Interviewer: The target is the hemerythrin-like metal-binding protein of Turneriella parva: MEMPEWRSEYSVGVPEIDAQHQHLFALAATLAESVRSSSGQANLKAVLDELVCYANEHFAFEEVIMEKINYEHLMYHQKMHEFMRTRINLLSAQLDKGLLTENELAEFMETWLTEHIIMEDMRYIAAVAKQETGKGKP

The starting minibinder is: SKEELRAEVRRLFENDPKELFAILDDLIDKVKSGEASKAEIDKLFDSGMEVLRVAIEQKGPLSEPQREVVALIMN

The predicted pose of the binder on its target:
Amino acid sequence: MEMPEWRSEYSVGVPEIDAQHQHLFALAATLAESVRSSSGQANLKAVLDELVCYANEHFAFEEVIMEKINYEHLMYHQKMHEFMRTRINLLSAQLDKGLLTENELAEFMETWLTEHIIMEDMRYIAAVAKQETGKGKP
Amino acid sequence: SKEELRAEVRRLFENDPKELFAILDDLIDKVKSGEASKAEIDKLFDSGMEVLRVAIEQKGPLSEPQREVVALIMN
Repeated sequence: MEMPEWRSEYSVGVPEIDAQHQHLFALAATLAESVRSSSGQANLKAVLDELVCYANEHFAFEEVIMEKINYEHLMYHQKMHEFMRTRINLLSAQLDKGLLTENELAEFMETWLTEHIIMEDMRYIAAVAKQETGKGKP
Repeated sequence: SKEELRAEVRRLFENDPKELFAILDDLIDKVKSGEASKAEIDKLFDSGMEVLRVAIEQKGPLSEPQREVVALIMN
């Protein structure tokens, strides 16, 4: 299991978004550590709950930005966030019922963070960058 | 095949994005039924995210990194 790590090339030039992405990487790493440490399901669940809560706050923050710039694909990105939210909540419920292993959850969260949040966020954030430069700001 | 899927997604996107969202909601409902394994859940959500990516690419400008991702997916 690979521990996700923040890299400078993930920066989008918006400090608050960068800070939120960094925190999500830290939460994912803590989740993976909880699985390796065998410290018990209670610790894993607490980390997952915090990650879910923070992810929802992060999604809301991004949607406000997309509204402010009149991002052409806002509705599609909101649907992507709904998919991600629903998927995490379903897996959390399955973990509670013993229908999902801790390793399966950790693998999902690692993939979810690295493949979905980074790649999908880059699309709208690229639009933010183009709009900022298009306004002629040095 | 993936090419046939991409063509069908393009057709749906051209007609009505609400129809596309309804299909995606049906996928979510299948997951919520509790009958799907983790692998099936991953495939359904990954397919849904791919459909959304294709829809976005048909409606707006693509960055160079986005074009590279599309090329990888279509191959």

Designer: Every structure and binding outcome here comes from computation, not experiment.

Interviewer: The first mutant of the binder has leucine in place of Pro17, tyrosine for Lys32, threonine for Ile56 and alanine for loop residue Gly60. On the target, Pro17 touches Tyr76, Lys32 touches Leu90, and Ile56 meets His73, Tyr76 and Met80; Gly60 has no partner. True or false: binding changes very little from our reference, the starting design.

Designer: False; predicted binding deteriorates, so the reference stands. The mutant has no reliable placement, leaving the cause unclear.

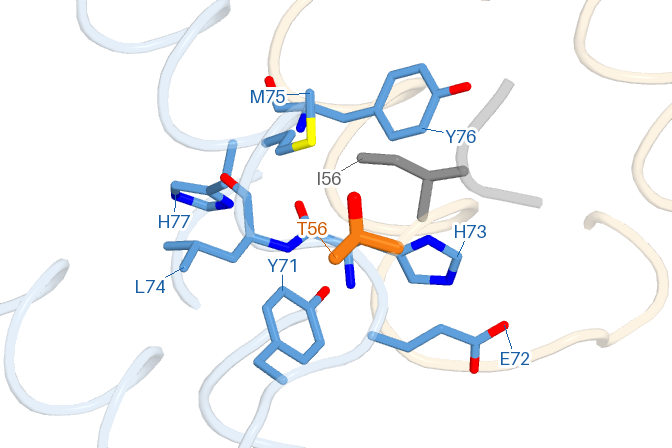
Threonine replacing Ile56, overlaid on the reference pose near His73 and Tyr76, with old side chain gray, new orange and target blue. These views use one predicted model apiece and draw its polar contacts as dashes; the text follows the consensus of the predictions, so the two can differ.

Interviewer: Next, in helix 3: asparagine in place of Lys38, phenylalanine for Leu52 and serine for Ala55. Lys38 meets target Leu100 and Glu104; the others touch Tyr76, with Leu52 also reaching Lys79 and Met80. Does this bind more tightly?

Designer: No; modelled binding is weaker and the pose uncertain, so we discard it. Phenylalanine might crowd the Tyr76 patch.

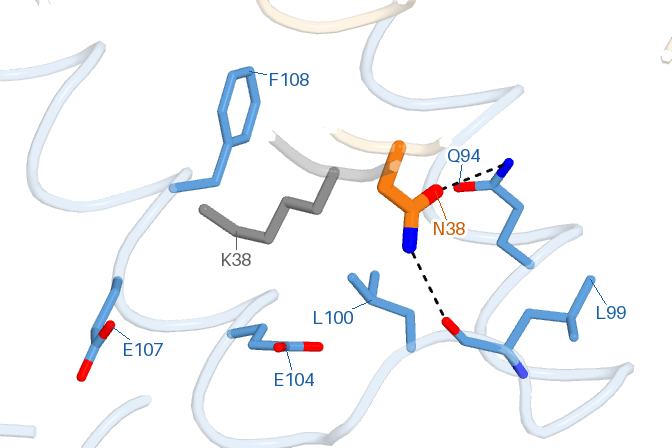
Asparagine replacing Lys38, near target Leu100 and Glu104.

Interviewer: Take phenylalanine in place of Lys38, methionine for Ile41, which touches target Gln94, and threonine for Gly60. Would that bind less well?

Designer: Yes, less well by prediction, and it is dropped. With no dependable pose, contacts cannot explain why.

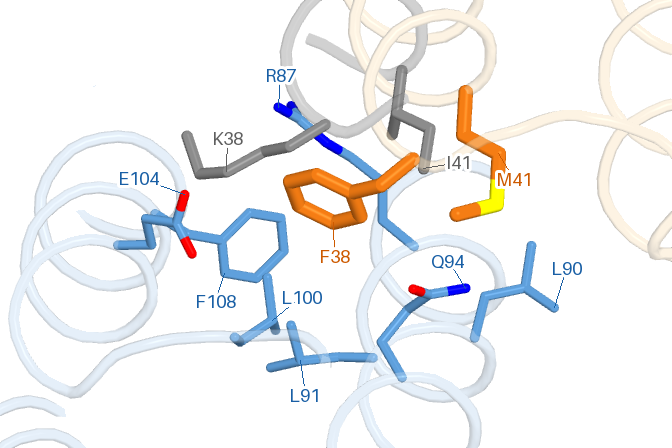
Phenylalanine and methionine replacing Lys38 and Ile41, near target Gln94 and Leu100.

Interviewer: Consider just glutamine in place of Ile56, against target His73, Tyr76 and Met80. Is this a worse binder?

Designer: No, it is predicted to bind far better, and becomes the reference. Gln56 keeps His73 and Tyr76 but leaves Met80. The binder shifts: Pro17 and Phe21 lose their contacts, while in helix 1 Lys2 and Arg6 form salt bridges with target Glu115, and Arg6 touches Met119. A neutral amide may suit this partly polar site and allow the new seating.

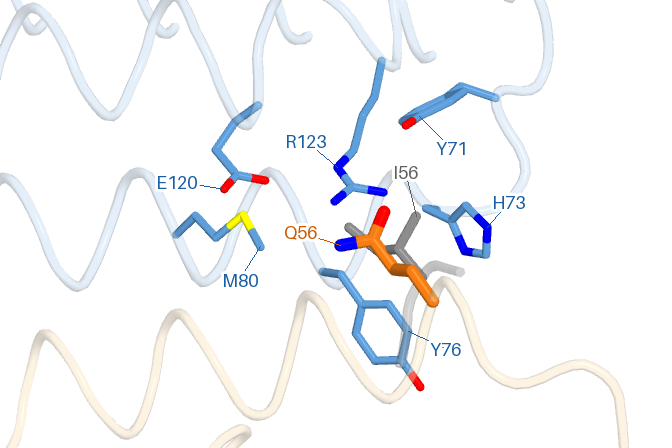
Glutamine replacing Ile56, near target His73, Tyr76 and Met80.

Interviewer: Now isoleucine in place of Gln56, beside target His73 and Tyr76, plus tyrosine for Phe21, serine for Asp29 and alanine for Leu44, all lacking steady partners. Would you expect that to help?

Designer: No, it should hinder engagement greatly; we keep the reference. Ile56 regains Met80, but the pose moves, separating Lys2 from target Glu115, Arg6 from Met119 and Lys38 from Leu100. That suggests the previous gain is being undone, though the other mutations may contribute.

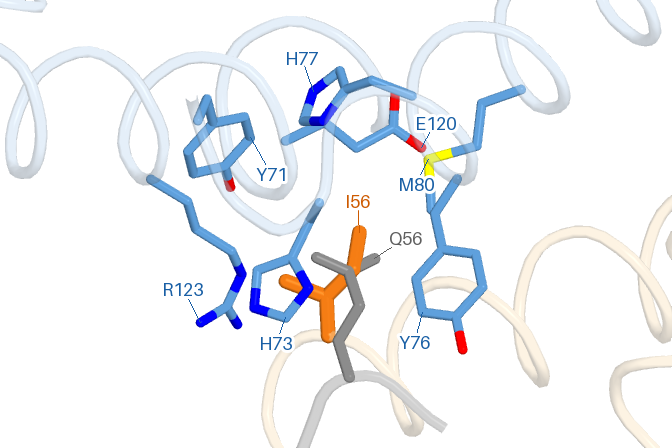
Isoleucine replacing Gln56, near target His73, Tyr76 and Met80.

Interviewer: Which way does binding move with valine in place of Ala55, against target Tyr76, and lysines for the noncontacting Ala22 and Glu64?

Designer: Upward, in the prediction, and all three carry forward. Val55 still meets Tyr76, although binder Val70 loses that contact, and neither lysine finds a partner. Valine may cover the ring better, or the added positive charge may suit this acidic target.

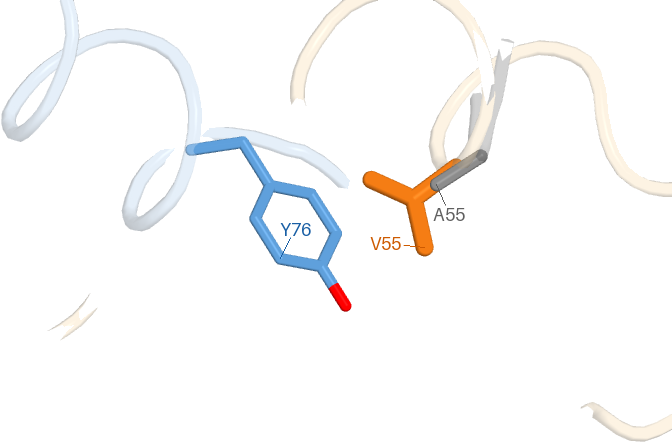
Valine replacing Ala55, beside target Tyr76.

Interviewer: Try valine in place of Arg6, serine for Gln56, alanine for Met74 and valine for Asn75. On the target, Arg6 holds Glu115 and Met119, and Gln56 meets His73 and Tyr76. Met74, in helix 4, lies against Met75, Tyr76 and Lys79, with a backbone hydrogen bond to that lysine, which Asn75 grazes. True or false: little changes.

Designer: False; computed binding deteriorates sharply, with no trustworthy pose, so none is kept. Shortening several contacting side chains probably removes too much support.

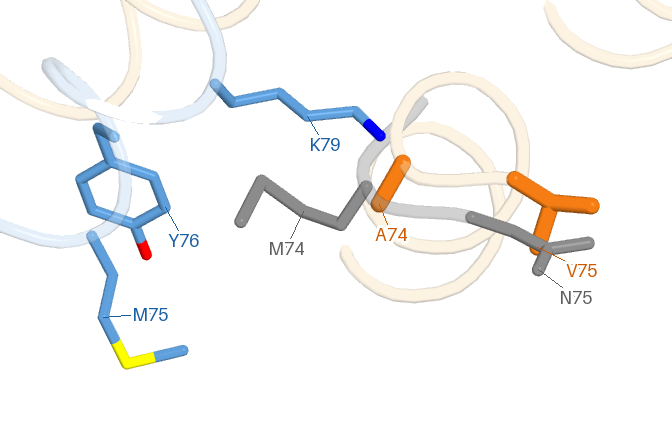
Alanine and valine replacing Met74 and Asn75, overlaid on the reference pose near target Met75, Tyr76 and Lys79.

Interviewer: Next come leucine in place of Phe45, leucine for Ile73, and lysines for the noncontacting Glu14 and Asp29. Phe45 covers target Phe83, Thr86, Arg87 and Leu90; Ile73 touches Phe83. Is binding tighter?

Designer: Yes, predicted binding is tighter, making this the reference. Leu45 gives up Leu90, Leu73 only brushes Lys79 and Phe83, and the lysines stay unpaired. Binder Lys38 trades Leu100 for Gln94, Gln56 reaches Arg123, and Arg53 loses some packing against Glu120. A smaller hydrophobic residue or the extra positive charge could be responsible.

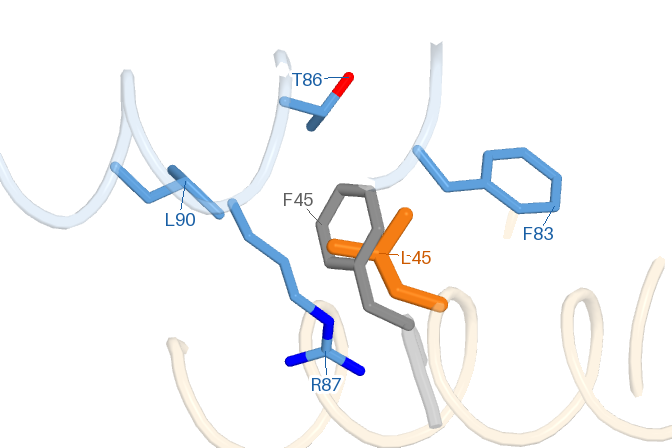
Leucine replacing Phe45, near target Phe83, Thr86, Arg87 and Leu90.

Interviewer: Would leucine in place of Phe13, a helix 1 residue with no lasting target contact, bind less well?

Designer: Yes, far less well in the model, which cannot place it reliably; Phe13 stays. Interface contacts don't explain this, but the ring may brace the binder's own fold.

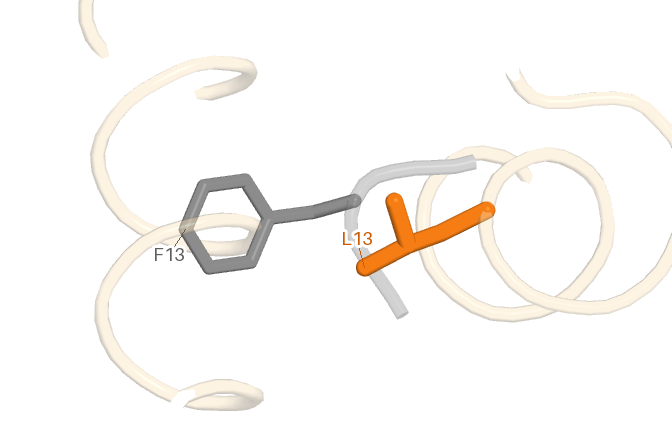
Leucine replacing Phe13, overlaid on the reference pose with no target residue close enough to draw.

Interviewer: Suppose tyrosine in place of Leu52, arginine for Gln56 and tyrosine for Met74. All three originals touch target Tyr76, with Gln56 also against His73 and Arg123. Is it a worse binder?

Designer: Yes, it is predicted to bind much worse, with no settled pose, and is rejected. The rings may overcrowd the Tyr76 patch, and arginine may repel Arg123.

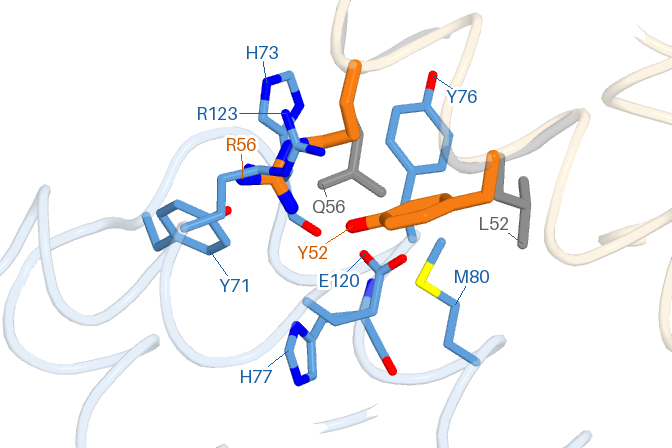
Tyrosine and arginine replacing Leu52 and Gln56, overlaid on the reference pose near target His73, Tyr76 and Arg123.

Interviewer: What about arginine in place of Lys38, asparagine for Arg53 and arginine for Glu57? Lys38 touches target Gln94, Arg53 meets Met119 and pairs with Glu120, and Glu57 skims Arg123. Should that help?

Designer: No, it is expected to hinder engagement, so the reference holds. Arg38 hydrogen-bonds to Gln94 and pairs with Glu104, but Asn53 loses the salt bridge, Arg57 sits near the like-charged Arg123, and Gln56 leaves Arg123. Those costs apparently outweigh the gains.

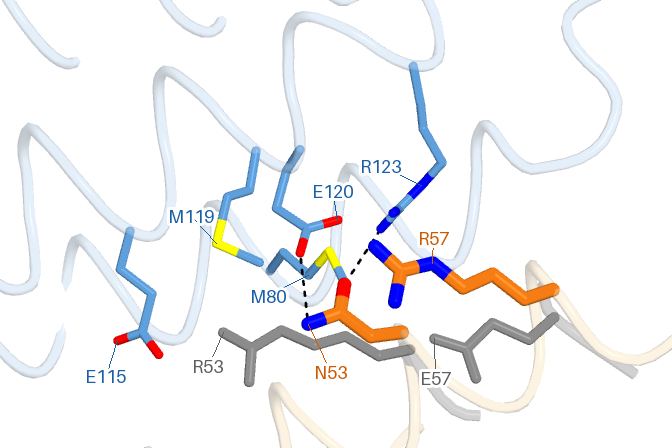
Asparagine and arginine replacing Arg53 and Glu57, near target Glu120 and Arg123.

Interviewer: Now methionine in place of Leu45, asparagine for Met49 and glycine for Val70. Leu45 covers target Phe83, Thr86 and Arg87, Met49 meets Met80 and Phe83, and Val70 again touches Tyr76. Which direction?

Designer: Steeply downward, as computed, with no credible pose; we discard it. Asparagine probably suits that nonpolar surface poorly, and glycine may loosen helix 4.

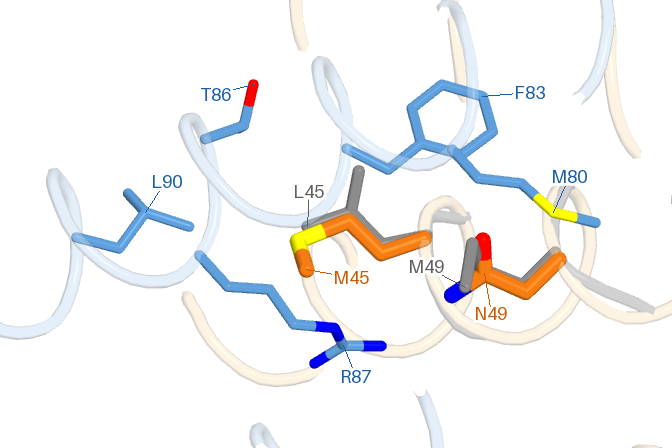
Methionine and asparagine replacing Leu45 and Met49, overlaid on the reference pose near target Met80 and Phe83.

Interviewer: Take tyrosine in place of Arg6, isoleucine for Met49 and glutamine for Arg53. The arginines pair with target Glu115 and Glu120 respectively, and Met49 spans Met80 and Phe83. True or false: binding hardly changes.

Designer: False; predicted binding deteriorates greatly, and the reference remains. Both salt bridges vanish, and Ile49 retains only Phe83. Charge and reach both seem to matter.

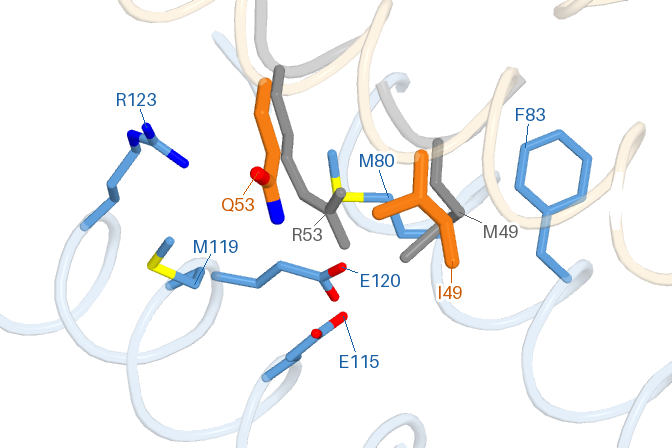
Isoleucine and glutamine replacing Met49 and Arg53, near target Met80, Phe83 and Glu120.

Interviewer: Consider tyrosine in place of Lys2, lysine for Leu45, and glutamines for Arg53 and Leu73. Lys2 and Arg53 pair with target Glu115 and Glu120, Leu45 sits against Phe83 and Arg87, and Leu73 grazes Lys79 and Phe83. Does it bind more tightly?

Designer: No; modelled binding is far weaker and the placement unreliable, so it is dropped. It removes the charges facing those glutamates and plausibly puts an unwelcome one beside Arg87.

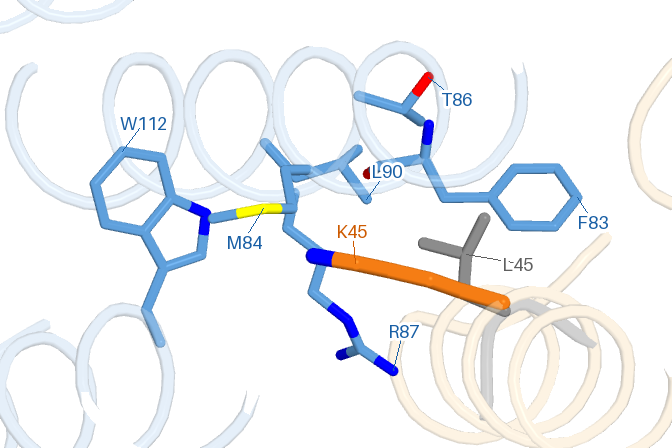
Lysine replacing Leu45, overlaid on the reference pose near target Phe83 and Arg87.

Interviewer: With aspartate in place of Lys2, serine for Met49 and tryptophan for Met74, would it bind less well? Lys2 pairs with target Glu115, Met49 covers Met80 and Phe83, and Met74 meets Met75, Tyr76 and Lys79.

Designer: Yes, much less well by prediction, without a dependable pose; none carries forward. Aspartate may repel Glu115, serine leave a gap, and tryptophan be too bulky.

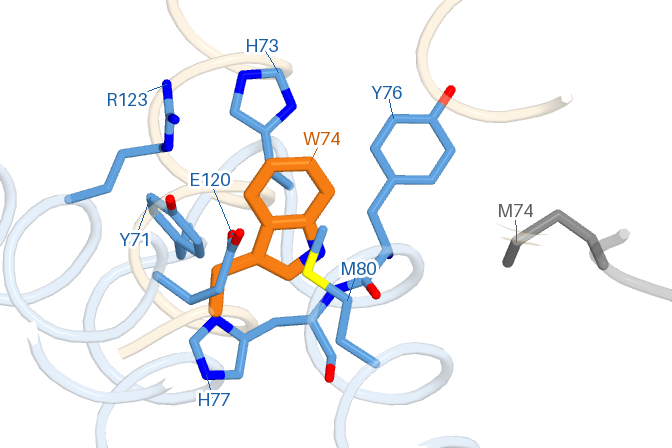
Tryptophan replacing Met74, overlaid on the reference pose with target His73, Tyr76 and Met80.

Interviewer: Next, arginine in place of Lys2, phenylalanine for Leu45 and asparagine for Asp46. Lys2 pairs with target Glu115, Leu45 touches Phe83, Thr86 and Arg87, and Asp46 pairs with Arg87. Is this a worse binder?

Designer: Yes, it is computed to bind worse, so we keep the reference. Arg2 retains Glu115 and hydrogen-bonds to Thr111, while Phe45 swaps Thr86 for Met84. Asn46 loses the salt bridge and binder Leu52 leaves Tyr76, both plausible costs.

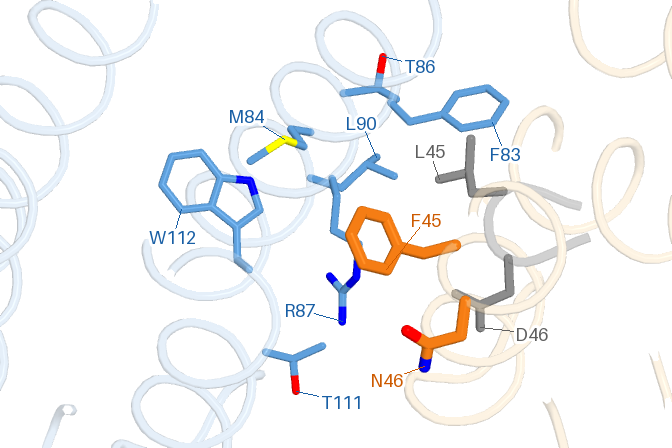
Phenylalanine and asparagine replacing Leu45 and Asp46, near target Phe83, Met84 and Arg87.

Interviewer: Would you expect methionine in place of Phe13, phenylalanine for Leu45 and isoleucine for Gln56 to help? Phe13 has no target partner, Leu45 lies against Phe83, Thr86 and Arg87, and Gln56 against His73, Tyr76 and Arg123.

Designer: No, they should hinder engagement severely, and are rejected. No reliable pose emerges, but the result fits the single mutations favoring Phe13 and Gln56.

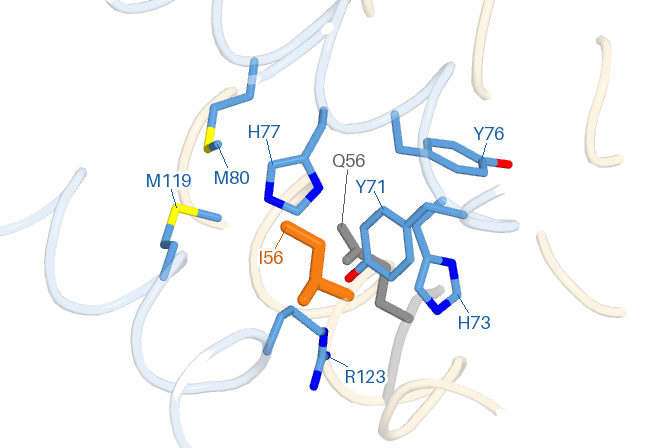
Isoleucine replacing Gln56, near target His73, Tyr76 and Arg123.

Interviewer: Which way does binding go with methionine in place of Leu45, glutamate for Gln56 and valine for Leu73? Leu45 and Gln56 have those same partners, and Leu73 brushes target Lys79 and Phe83.

Designer: Far downward, in the prediction. Met45 keeps the contacts, Val73 rests against Phe83, and binder Glu57 meets Arg123. Glu56 hydrogen-bonds to Tyr71 and His77 but leaves Tyr76, and Lys2 loses Glu115. Partly burying a charge may cost more than the new bonds repay.

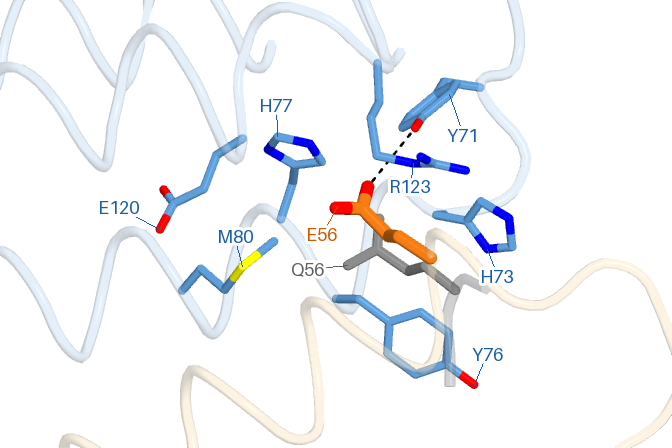
Glutamate replacing Gln56, near target Tyr71, His73, His77 and Arg123.

Interviewer: Which design is best overall?

Designer: The standing reference, with Lys14, Lys22, Lys29, Leu45, Val55, Gln56, Lys64 and Leu73. It has a confidently modelled interface and far better predicted binding than the start: SKEELRAEVRRLFKNDPKELFKILDDLIKKVKSGEASKAEIDKLLDSGMEVLRVVQEQKGPLSKPQREVVALLMN

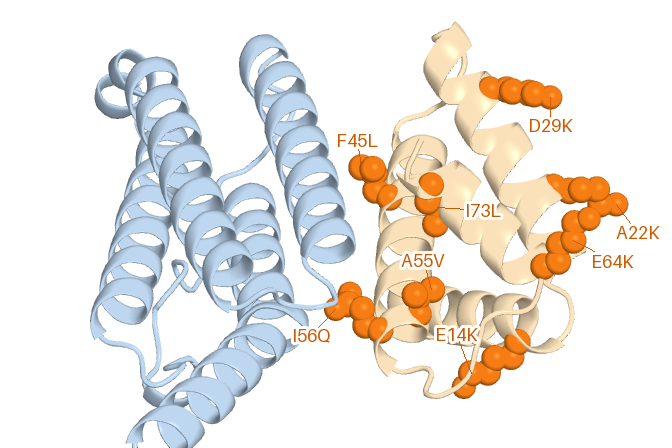
The final complex, target pale blue and binder pale orange, with changed side chains as orange spheres.

Interviewer: What does this target want from a binder?

Designer: The predictions favor moderately sized hydrophobic side chains along its helical face: binder Leu45 and Met49 against target Phe83, and Leu52, Val55, Val70 and Met74 around Tyr76. They favor matched charges nearby: Lys2 and Arg6 for target Glu115, Arg53 for Glu120, and Asp42 and Asp46 for Arg87.

The clearest preferences, each shown by a single mutation, are binder Gln56 beside target His73 and Tyr76, and Phe13 away from the interface. More tentatively, since these changes come in groups, the predictions argue against breaking the salt bridges, crowding Tyr76 with rings, putting polar residues against Phe83, or placing positive charge beside Arg87 or Arg123.